The target is the Ribonuclease P/MRP protein subunit POP5 from Daphniidae, possibly a single domain of it: MVRFKNRYFTIEVISLKGHEMSSKQLKKFEILNSLMKITEELHGDFGAAAIRNGLDVKYCDENTQTLIIRSRHGPHRLLASSLPFLSKIGQRPIQIRGIYTGASMVKCFKYLKRFHQEKLNEVLKSLNTFTTECIDQVQKLEKKGYL
The binder is a 94-residue minibinder built from three helices, and its starting sequence is the first reference: DVKELKEEVDELGEEILKAVEEVAKVPGGGSKKEIKENIAKLKEALKYASAVRSFAPLAEDLEEDPSFVKEFFEQNREIEEAIKKAIKALEKAL

Structure prediction before any mutation:
């Protein structure tokens, strides 16, 4: 198997107000079609053809609305310049927030795990604390900068 | 740089696990409303801890260290189980 040089985009998809939890989850084919469409709009047929080979959604979690998108190194620059203009996936209006971009899937997983853990810490901070032990654990996380 | 990120993620995960386990130890200190609110919040947090399951089909395709991927899933599974245990403990306090 030939090994290609890739770039990975780890992103959060934010549903616009009024569309949260009301409709369809993120589907790989809708994401790919939307990426191809915005790239064609901004960079023409040649730009769209340039990203087509090797474009893939390697990770998609609809509950957290997080994705890892793979692109070939080189054409990834066209995708990177197109992503900020992506305003919908399928018919669902969205906004993109970048978490990490790089050459390593392992780093993508690590940054995504850190992103998830930061969200977990926000929940722990928001709990109604009613014991000394709960307060101590929240304070320990806060002192280490996890909250 | 890669080593520092791994250490940060591992340490943060251990601290999260300890914090969730502390919540499970003392479930009955608040009002019923406060306990119900905590249960709802922990159920929301469970989504983030369980997101690793979407990685499982990809873990075997990674060309990097397979033992790292296995350890990565194990920590998240431990956190997920701890959250479930905390939810159950809070539900019993209702």
């Amino acid at each position: 198997m030939v090994r290609f040089k890739n770039r990975y985009f780890t992103i959060e998809v934010i549903s616009l107000k009024g569309h949260e939890m009301s409709s369809k989850q993120l589907k790989k084919f809708e994401i790919l079609n939307s990426l191809m469409k915005i790239t064609e709009e901004l960079h023409g047929d040649f730009g769209a053809a340039a990203i087509r080979n090797g474009l893939d959604v390697k990770y998609c979690d609809e509950n957290t609305q997080t994705l890892i998108i793979r692109s070939r190194h080189g054409p990834h620059r066209l995708l990177a310049s197109s992503l900020p203009f992506l305003s919908k996936i399928g018919q669902r209006p969205i906004q993109i927030r970048g978490i990490y971009t790089g050459a390593s899937m392992v780093k993508c997983f690590k940054y995504l795990k850190r992103f998830h853990q930061e969200k977990l810490n926000e929940v722990l901070k928001s709990l109604n604390t009613f014991t000394t032990e709960c307060i101590d654990q929240v304070q320990k996380l806060e002192k280490k900068g996890y909250l | 740089d890669v080593k520092e990120l791994k250490e940060e993620v591992d340490e943060l995960g251990e601290e999260i696990l300890k914090a969730v386990e502390e919540v499970a130890k003392v479930p009955g200190g608040g009002s019923k409303k406060e306990i119900k609110e905590n249960i709802a919040k922990l159920k929301e947090a469970l989504k983030y801890a369980s997101a690793v399951r979407s990685f499982a089909p990809l873990a075997e395709d990674l060309e990097e260290d397979p033992s790292f991927v296995k350890e990565f899933f194990e920590q998240n599974r431990e956190i997920e189980e701890a959250i479930k245990k905390a939810i159950k403990a809070l539900e019993k306090a209702l």

POP5 belongs to the RNA-processing enzymes RNase P and RNase MRP. The site is mostly helical. Target residues Met105 to Ser126 supply most of the surface, with Tyr59 and Asp61 on neighbouring strands and Asn63, Thr64, Leu127, Thr129 and Phe130 in loops. Its character is mixed: greasy patches around Phe109, Leu120 and Leu124 lie among many basic residues, including Lys110, Lys113 and Arg114.

In the starting model, binder helix 1 lays Leu5, Val9, Leu12, Ile16 and Val20 along the target helix, while Glu8 forms a salt bridge with target Arg114. Binder helix 2 runs from the target's Asn128 region to Phe109, and helix 3 adds Phe68, Phe72 and Asn76 near Lys110 and Lys113. Every structure and every binding outcome described here is computed; none has been measured.

The first candidate carries p.Leu5Phe. Leu5 sits near the start of binder helix 1, against target Lys110 and Tyr111. The swap exchanges a branched aliphatic side chain for a larger aromatic one. Predicted affinity is about unchanged, so the reference stays as it is. Phe5 keeps Lys110 but loses Tyr111. Elsewhere, binder Ala49 gains contact with target Leu120, while Glu37 loses its hydrogen bond to Asn128. A plausible reading is that either hydrophobic side chain satisfies this spot, with small gains and losses cancelling.

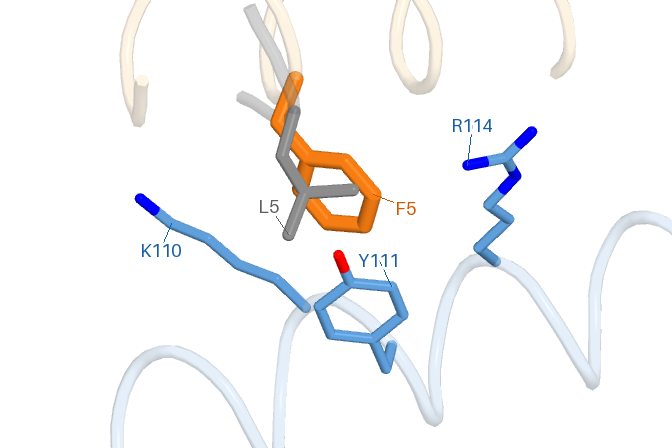
p.Leu5Phe near target residues Lys110, Tyr111 and Arg114, with the old side chain in gray, the new one in orange and the target's residues in blue. Throughout, dashed lines are the polar contacts of just the one model drawn; the text follows the consensus of the predictions, so the two can differ.

The next candidate combines p.Lys18Phe/p.Gln75Leu. Lys18, on helix 1, only grazes target Gln137; Gln75, on helix 3, makes similarly light contact with Lys113 and Gln117. Both substitutions replace a polar side chain with a hydrophobic one. The pair is predicted to weaken binding, and the reference is kept. Neither new side chain finds a lasting partner on the target, although binder Val52 gains contact with Lys113. The likely cost is hydrophobic surface left without a hydrophobic partner, but the pair cannot show which substitution matters more.

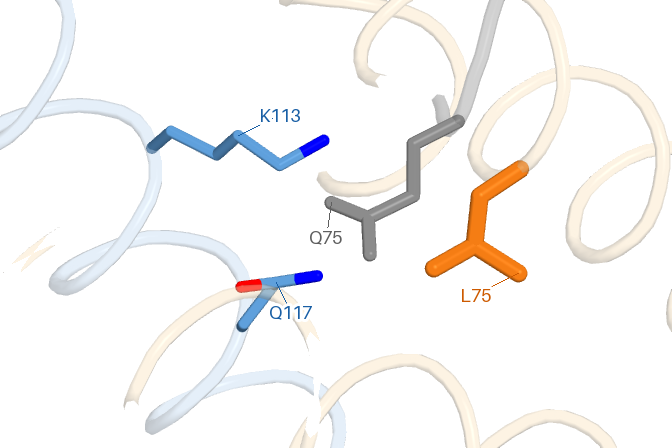
p.Gln75Leu near target residues Lys113 and Gln117.

Now p.Lys41Arg, on binder helix 2. The Lys41 side chain hydrogen-bonds to the backbone of target Ser126 and lies against Ser126 and Leu127. Arginine keeps the positive charge but is bulkier. This candidate is expected to be a weaker binder than the reference, which does not change. Arg41 retains only Leu127, and binder Glu34 and Glu37 lose their contacts with Asn128. The lost hydrogen bond is the likeliest reason: the charge is preserved, so charge alone does not secure this position.

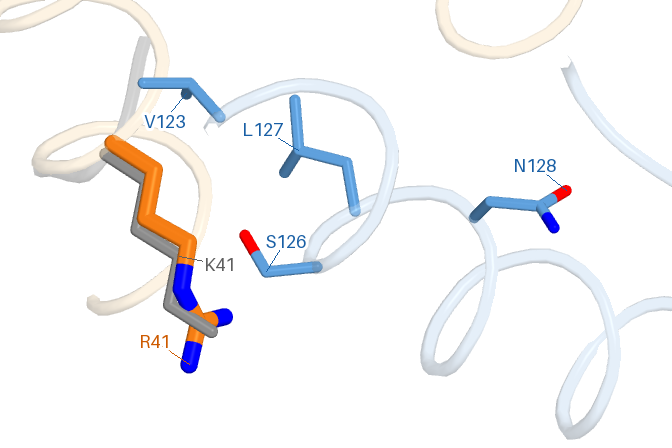
p.Lys41Arg near target residues Val123, Ser126, Leu127 and Asn128.

Two acidic positions change together in p.Glu22Asn/p.Glu34Asp. Glu22, late in helix 1, lies close to target Glu133, a pairing of like charges. Glu34, at the start of helix 2, touches Asn128 and bonds to it through its own backbone. One substitution removes a negative charge; the other keeps the charge on a shorter side chain. The model expects affinity to stay level, and the reference carries on unaltered. Asn22 has no steady target contact, and Asp34 still touches Asn128 but without the backbone hydrogen bond. Binder Asn38 also loses a hydrogen bond to Asn128. Relief of the repulsion at Glu133 may be offset by these losses, though the two effects cannot be separated.

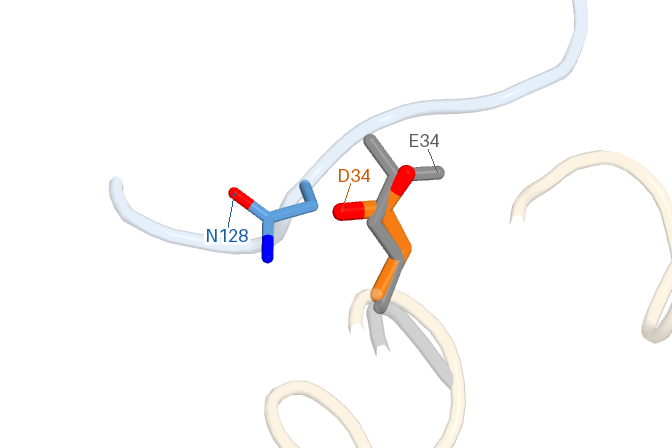
p.Glu34Asp near target residue Asn128.

In p.Leu58Met, the change falls on binder helix 2, where Leu58 rests against target Tyr59 and Phe109. Methionine is also hydrophobic, but longer, unbranched and more flexible. The substitution is predicted to strengthen binding, so Met58 joins the reference. The contacts do not readily explain this. Met58 itself has only a light touch on target Lys58, having left Tyr59 and Phe109. Around it, binder Ala51 reaches His116, Val52 reaches Phe109 and Ser54 reaches Asp61, while Phe55 loses Leu112 and Leu62 loses Met105. The benefit may come from this wider resettling rather than from the new side chain's own contacts.

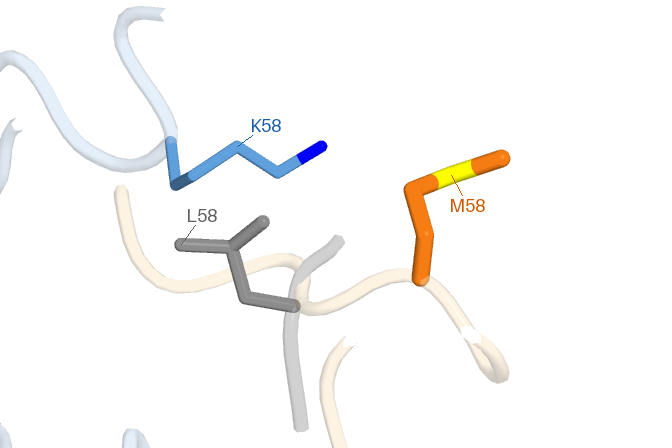
p.Leu58Met near target residue Lys58, with the old binder laid onto the new model.

Built on the Met58 reference, the next candidate is p.Leu5Lys/p.Phe55Met. Leu5 now touches target Lys110, Tyr111 and Arg114. Phe55, on helix 2, sits among Tyr59, Met105 and Phe109. Together the substitutions are expected to reduce affinity, and the reference holds. Lys5 loses all steady contact, while Met55 keeps Tyr59 and Phe109 and adds Leu112 and Lys113. At position 5, a positive charge placed beside Lys110 and Arg114 should be repelled, which is a reasonable partial explanation. How much Met55 contributes remains unresolved.

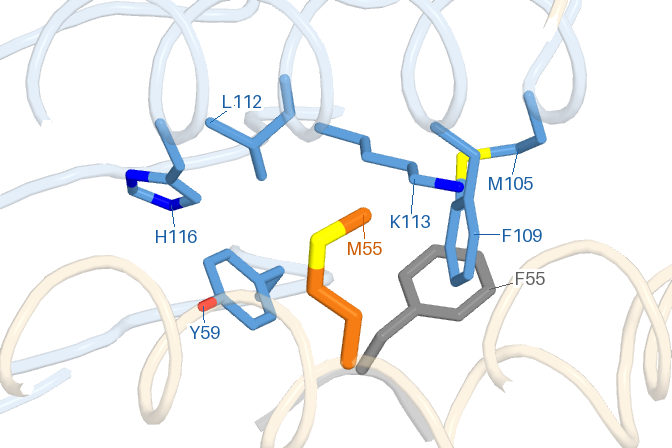
p.Phe55Met near target residues Tyr59, Met105, Phe109, Leu112, Lys113 and His116.

Asp61 lies near the end of binder helix 2. In the reference it forms salt bridges with target Lys58 and Arg70 and hydrogen-bonds to Tyr8. The substitution p.Asp61Glu lengthens the side chain while keeping its charge. It is predicted to weaken binding, so Asp61 remains. Glu61 keeps only the Lys58 salt bridge, and binder Ala51 and Ser54 lose their contacts with His116 and Asp61 of the target. Binder Phe72 does gain a backbone hydrogen bond to Lys113, and Gln75 one to Gln117, but these do not appear to compensate. The shorter acid probably suits this cluster of partners better.

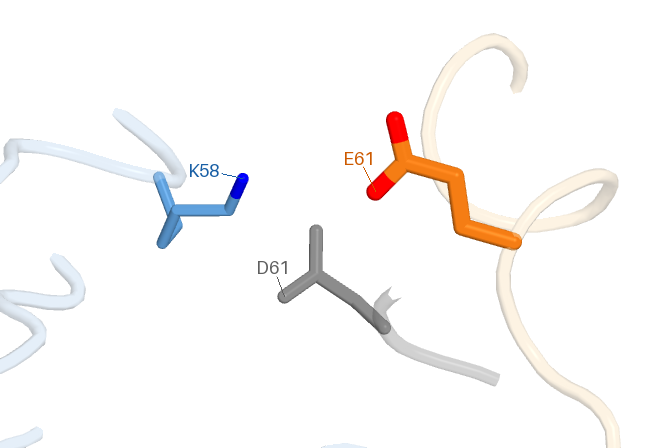
p.Asp61Glu near target residue Lys58, with the old binder laid onto the new model.

The following candidate pairs p.Val26Ile/p.Val52Asn. Val26, in the loop after helix 1, touches target Ile135. Val52, in the middle of helix 2, lies against Phe109. The first substitution adds a little hydrophobic bulk; the second turns a hydrophobic side chain into a polar one. Together they are predicted to strengthen binding by a large margin, and both enter the reference alongside Met58. Ile26 keeps its contact with Ile135. Asn52 leaves Phe109, settles against Lys113 and His116, and hydrogen-bonds to His116. Binder Phe55 also gains Leu112 and Lys113. A polar side chain plausibly suits the polar pair Lys113 and His116, but the two substitutions arrive together, so the gain belongs to the pair.

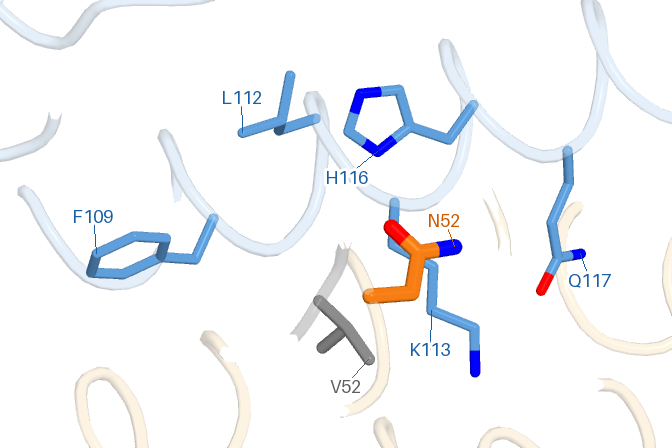
p.Val52Asn near target residues Phe109, Leu112, Lys113, His116 and Gln117.

With Ile26, Asn52 and Met58 in place, p.Ala19Ile/p.Glu34Gln alters two residues that have no steady target contact: Ala19 on helix 1 and Glu34 at the start of helix 2. One gains hydrophobic bulk, and the other loses its charge. This candidate is expected to be a much weaker binder, and the reference is retained. Ile19 does meet target Leu124, and Gln34 comes just within reach of Asn128. However, the whole binder moves on the target, and Asn52 loses its packing against both Lys113 and His116. The added bulk of isoleucine may force that movement, though the pair leaves its share uncertain.

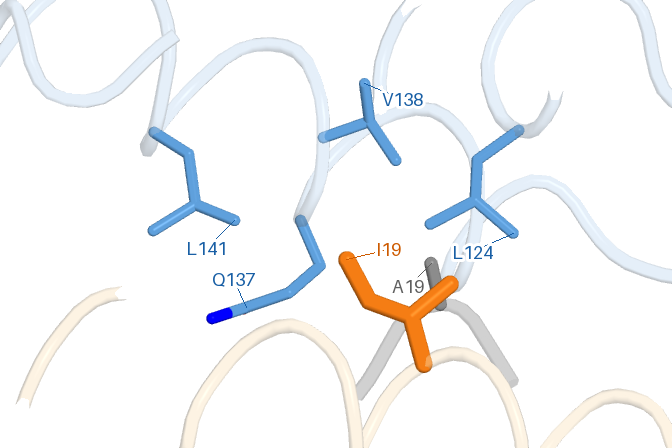
p.Ala19Ile near target residues Leu124, Gln137, Val138 and Leu141.

Next comes p.Glu37Arg/p.Phe55Ala, both on helix 2. Glu37 has no steady contact in the reference, whereas Phe55 covers target Tyr59, Phe109, Leu112 and Lys113. The pair reverses a charge and removes a large aromatic ring. Affinity is expected to fall sharply, so neither substitution is kept. Arg37 makes only passing contact with Asn128. Ala55 retains Tyr59 and Phe109 but loses Leu112 and Lys113, and binder Asn76 loses its hydrogen bond to Lys113. Lost hydrophobic area at position 55 is a likely contributor, although the charge reversal may also play a part.

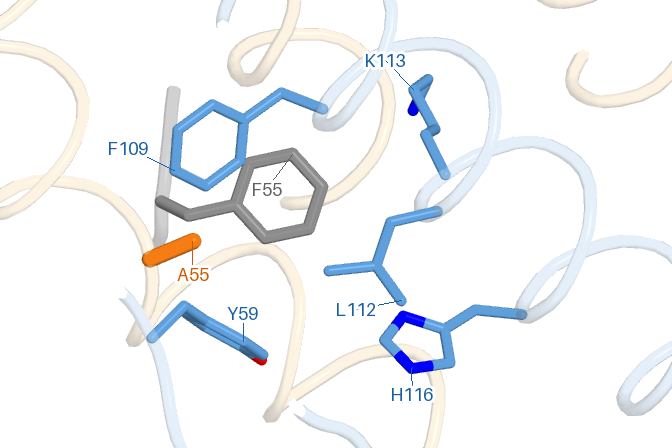
p.Phe55Ala near target residues Tyr59, Phe109, Leu112, Lys113 and His116.

Position 5 returns in p.Leu5Phe/p.Val23Ile. Leu5 touches target Lys110, Tyr111 and Arg114, and Val23, near the end of helix 1, rests on Leu127. Both substitutions stay hydrophobic and add size. The combination is predicted to weaken binding, leaving the reference in place. Phe5 keeps all three of its partners, while Ile23 has only loose contact with Leu124 and Leu127. Binder Ala49 loses Leu120, and Phe73 loses Lys110. Extra bulk may disturb a close fit, but the contacts do not say which substitution is responsible.

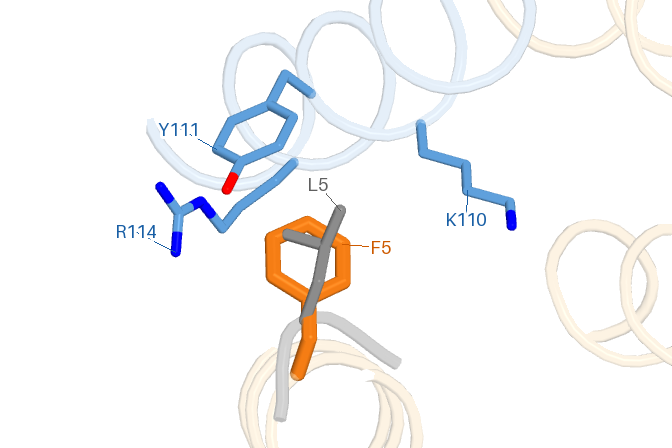
p.Leu5Phe, from the candidate that also carries p.Val23Ile, near target residues Lys110, Tyr111 and Arg114.

In p.Asp1Ser/p.Ala59Ser, the first residue has no steady target contact. Ala59, on helix 2, lies against target Phe109. Serine is close to alanine in size but carries a polar hydroxyl. The double substitution is predicted to weaken binding greatly, and the reference survives unchanged. Neither serine makes steady contact, and the binder shifts as a whole. Asp61 regains a salt bridge with Lys58 and a hydrogen bond to Tyr8, but Asn52 loses Lys113 and Val9 loses its backbone hydrogen bond to Gln117. A polar group facing Phe109 is a plausible cause, still to be separated from the change at position 1.

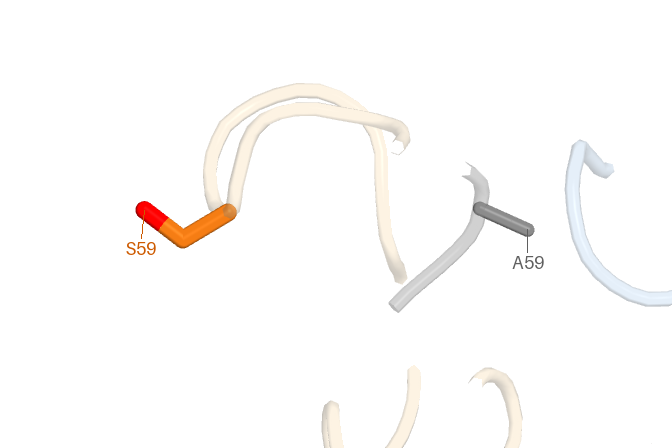
p.Ala59Ser, from the candidate that also carries p.Asp1Ser, with the old binder laid onto the new model and no target residue close enough to be drawn.

The substitution p.Ala59Ser also appears alone, again replacing the small nonpolar residue that meets Phe109. By itself, it is expected to make a far weaker binder, so Ala59 stays. Ser59 loses Phe109, and Asn52 loses all its contacts with Lys113 and His116, while Asp61 gains its salt bridge with Lys58. The single change is therefore enough for a large predicted loss, consistent with a preference for a nonpolar side chain beside Phe109.

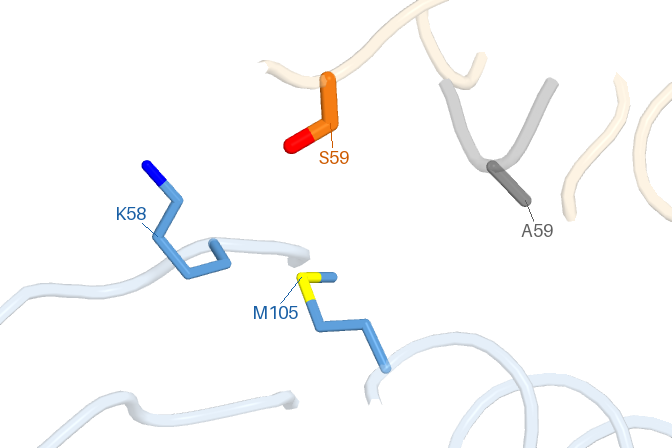
p.Ala59Ser near target residues Lys58 and Met105, with the old binder laid onto the new model.

A subtle change follows: p.Tyr48Phe, on helix 2, which removes one hydroxyl and keeps the aromatic ring. Tyr48 touches target Thr64, His116, Lys119 and Leu120. Even so, the predicted loss of affinity is large, and Tyr48 is retained. Phe48 touches the same four residues, yet the binder shifts, Asn52 loses its packing against Lys113 and His116, and Ala49 loses Leu120. The hydroxyl evidently matters in the model, perhaps because the surroundings are partly polar, but the contacts do not show how.

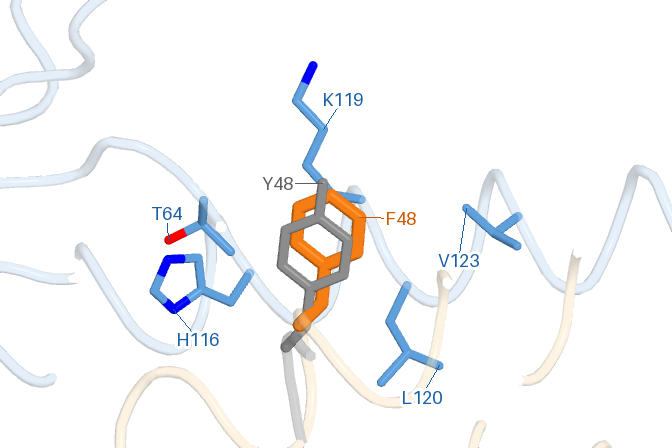
p.Tyr48Phe near target residues Thr64, His116, Lys119, Leu120 and Val123.

The next candidate carries p.Ala59Arg/p.Glu63Gln. Ala59 again faces Phe109; Glu63, in the loop after helix 2, lies against Val106. One substitution introduces a long, charged side chain, and the other removes a negative charge. This pair is predicted to bind much more weakly than the reference, which is left alone. Neither new residue holds a steady target contact. Asp65 gains a salt bridge with Lys110, but Phe72 and Phe73 both lose contact with that lysine. A bulky charge is unlikely to suit the space beside Phe109, though Gln63 may add to the loss.

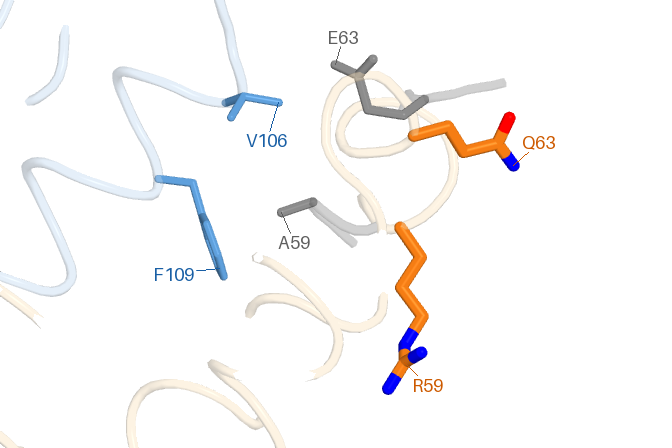
p.Ala59Arg and p.Glu63Gln near target residues Val106 and Phe109.

Finally, p.Glu34Gln is tried without a partner. Glu34, at the start of helix 2, has no steady target contact in the reference, and the substitution removes its charge while nearly preserving its size. It is expected to reduce affinity, so Glu34 stays. Gln34 gains contact with Phe130, and Ile26 gains Thr131, while Phe73 loses Lys110. The new contacts do not explain the weakening. Loss of a negative charge near a largely basic target is one possibility, and it fits the level result when aspartate replaced Glu34 alongside p.Glu22Asn.

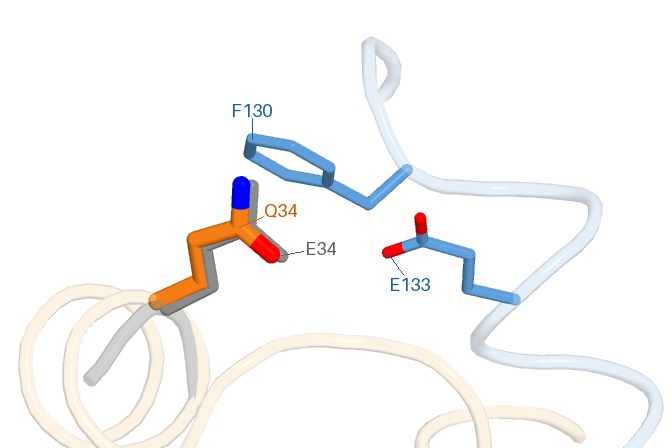
p.Glu34Gln near target residues Phe130 and Glu133, with the old binder laid onto the new model.

The best design is therefore the reference carrying p.Val26Ile/p.Val52Asn/p.Leu58Met, predicted to bind far more strongly than the start: DVKELKEEVDELGEEILKAVEEVAKIPGGGSKKEIKENIAKLKEALKYASANRSFAPMAEDLEEDPSFVKEFFEQNREIEEAIKKAIKALEKAL

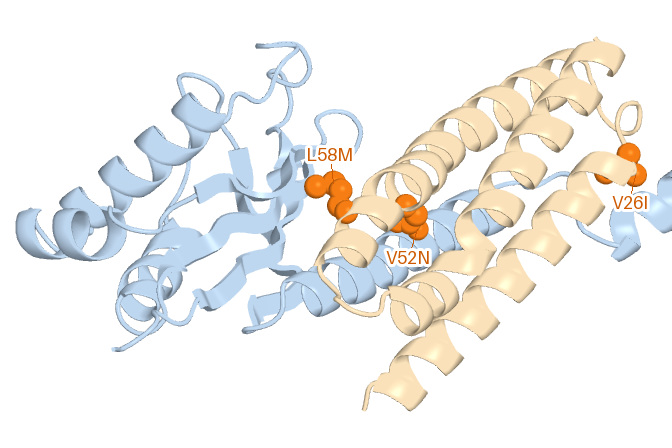
The whole final complex, with the target in pale blue, the binder in pale orange and the side chains that differ from the start shown as orange spheres.

What this target wants, as far as the predictions go, is a hydrophobic ridge framed by well-placed polar groups. On binder helix 1, Leu5, Val9, Leu12, Ile16, Val20 and Val23 line the target helix, with Glu8 paired to Arg114. Position 5 tolerates phenylalanine in one setting, while lysine there comes with a loss in a pair.

On helix 2, the predictions favor lysine at 41, tyrosine at 48 and a small nonpolar residue at 59; arginine, phenylalanine and serine, respectively, each weaken predicted binding on their own. Phe55 spans Tyr59, Phe109, Leu112 and Lys113, and both smaller replacements accompany losses, though always beside another change. Asn52 suits Lys113 and His116 in the model, with its credit shared with Ile26. Met58 is favored over leucine, and in the final model it does rest against Tyr59 and Phe109. An acid is preferred at 34, and aspartate over glutamate at 61 in the background where that was tested.

On helix 3, Phe72, Phe73 and Asn76 gather around Phe109, Lys110 and Lys113, but no substitution tests them directly. The predictions advise against polar or charged groups facing Phe109, and urge caution with added positive charge near Lys110 and Arg114, and with hydrophobic side chains that have no partner on the target.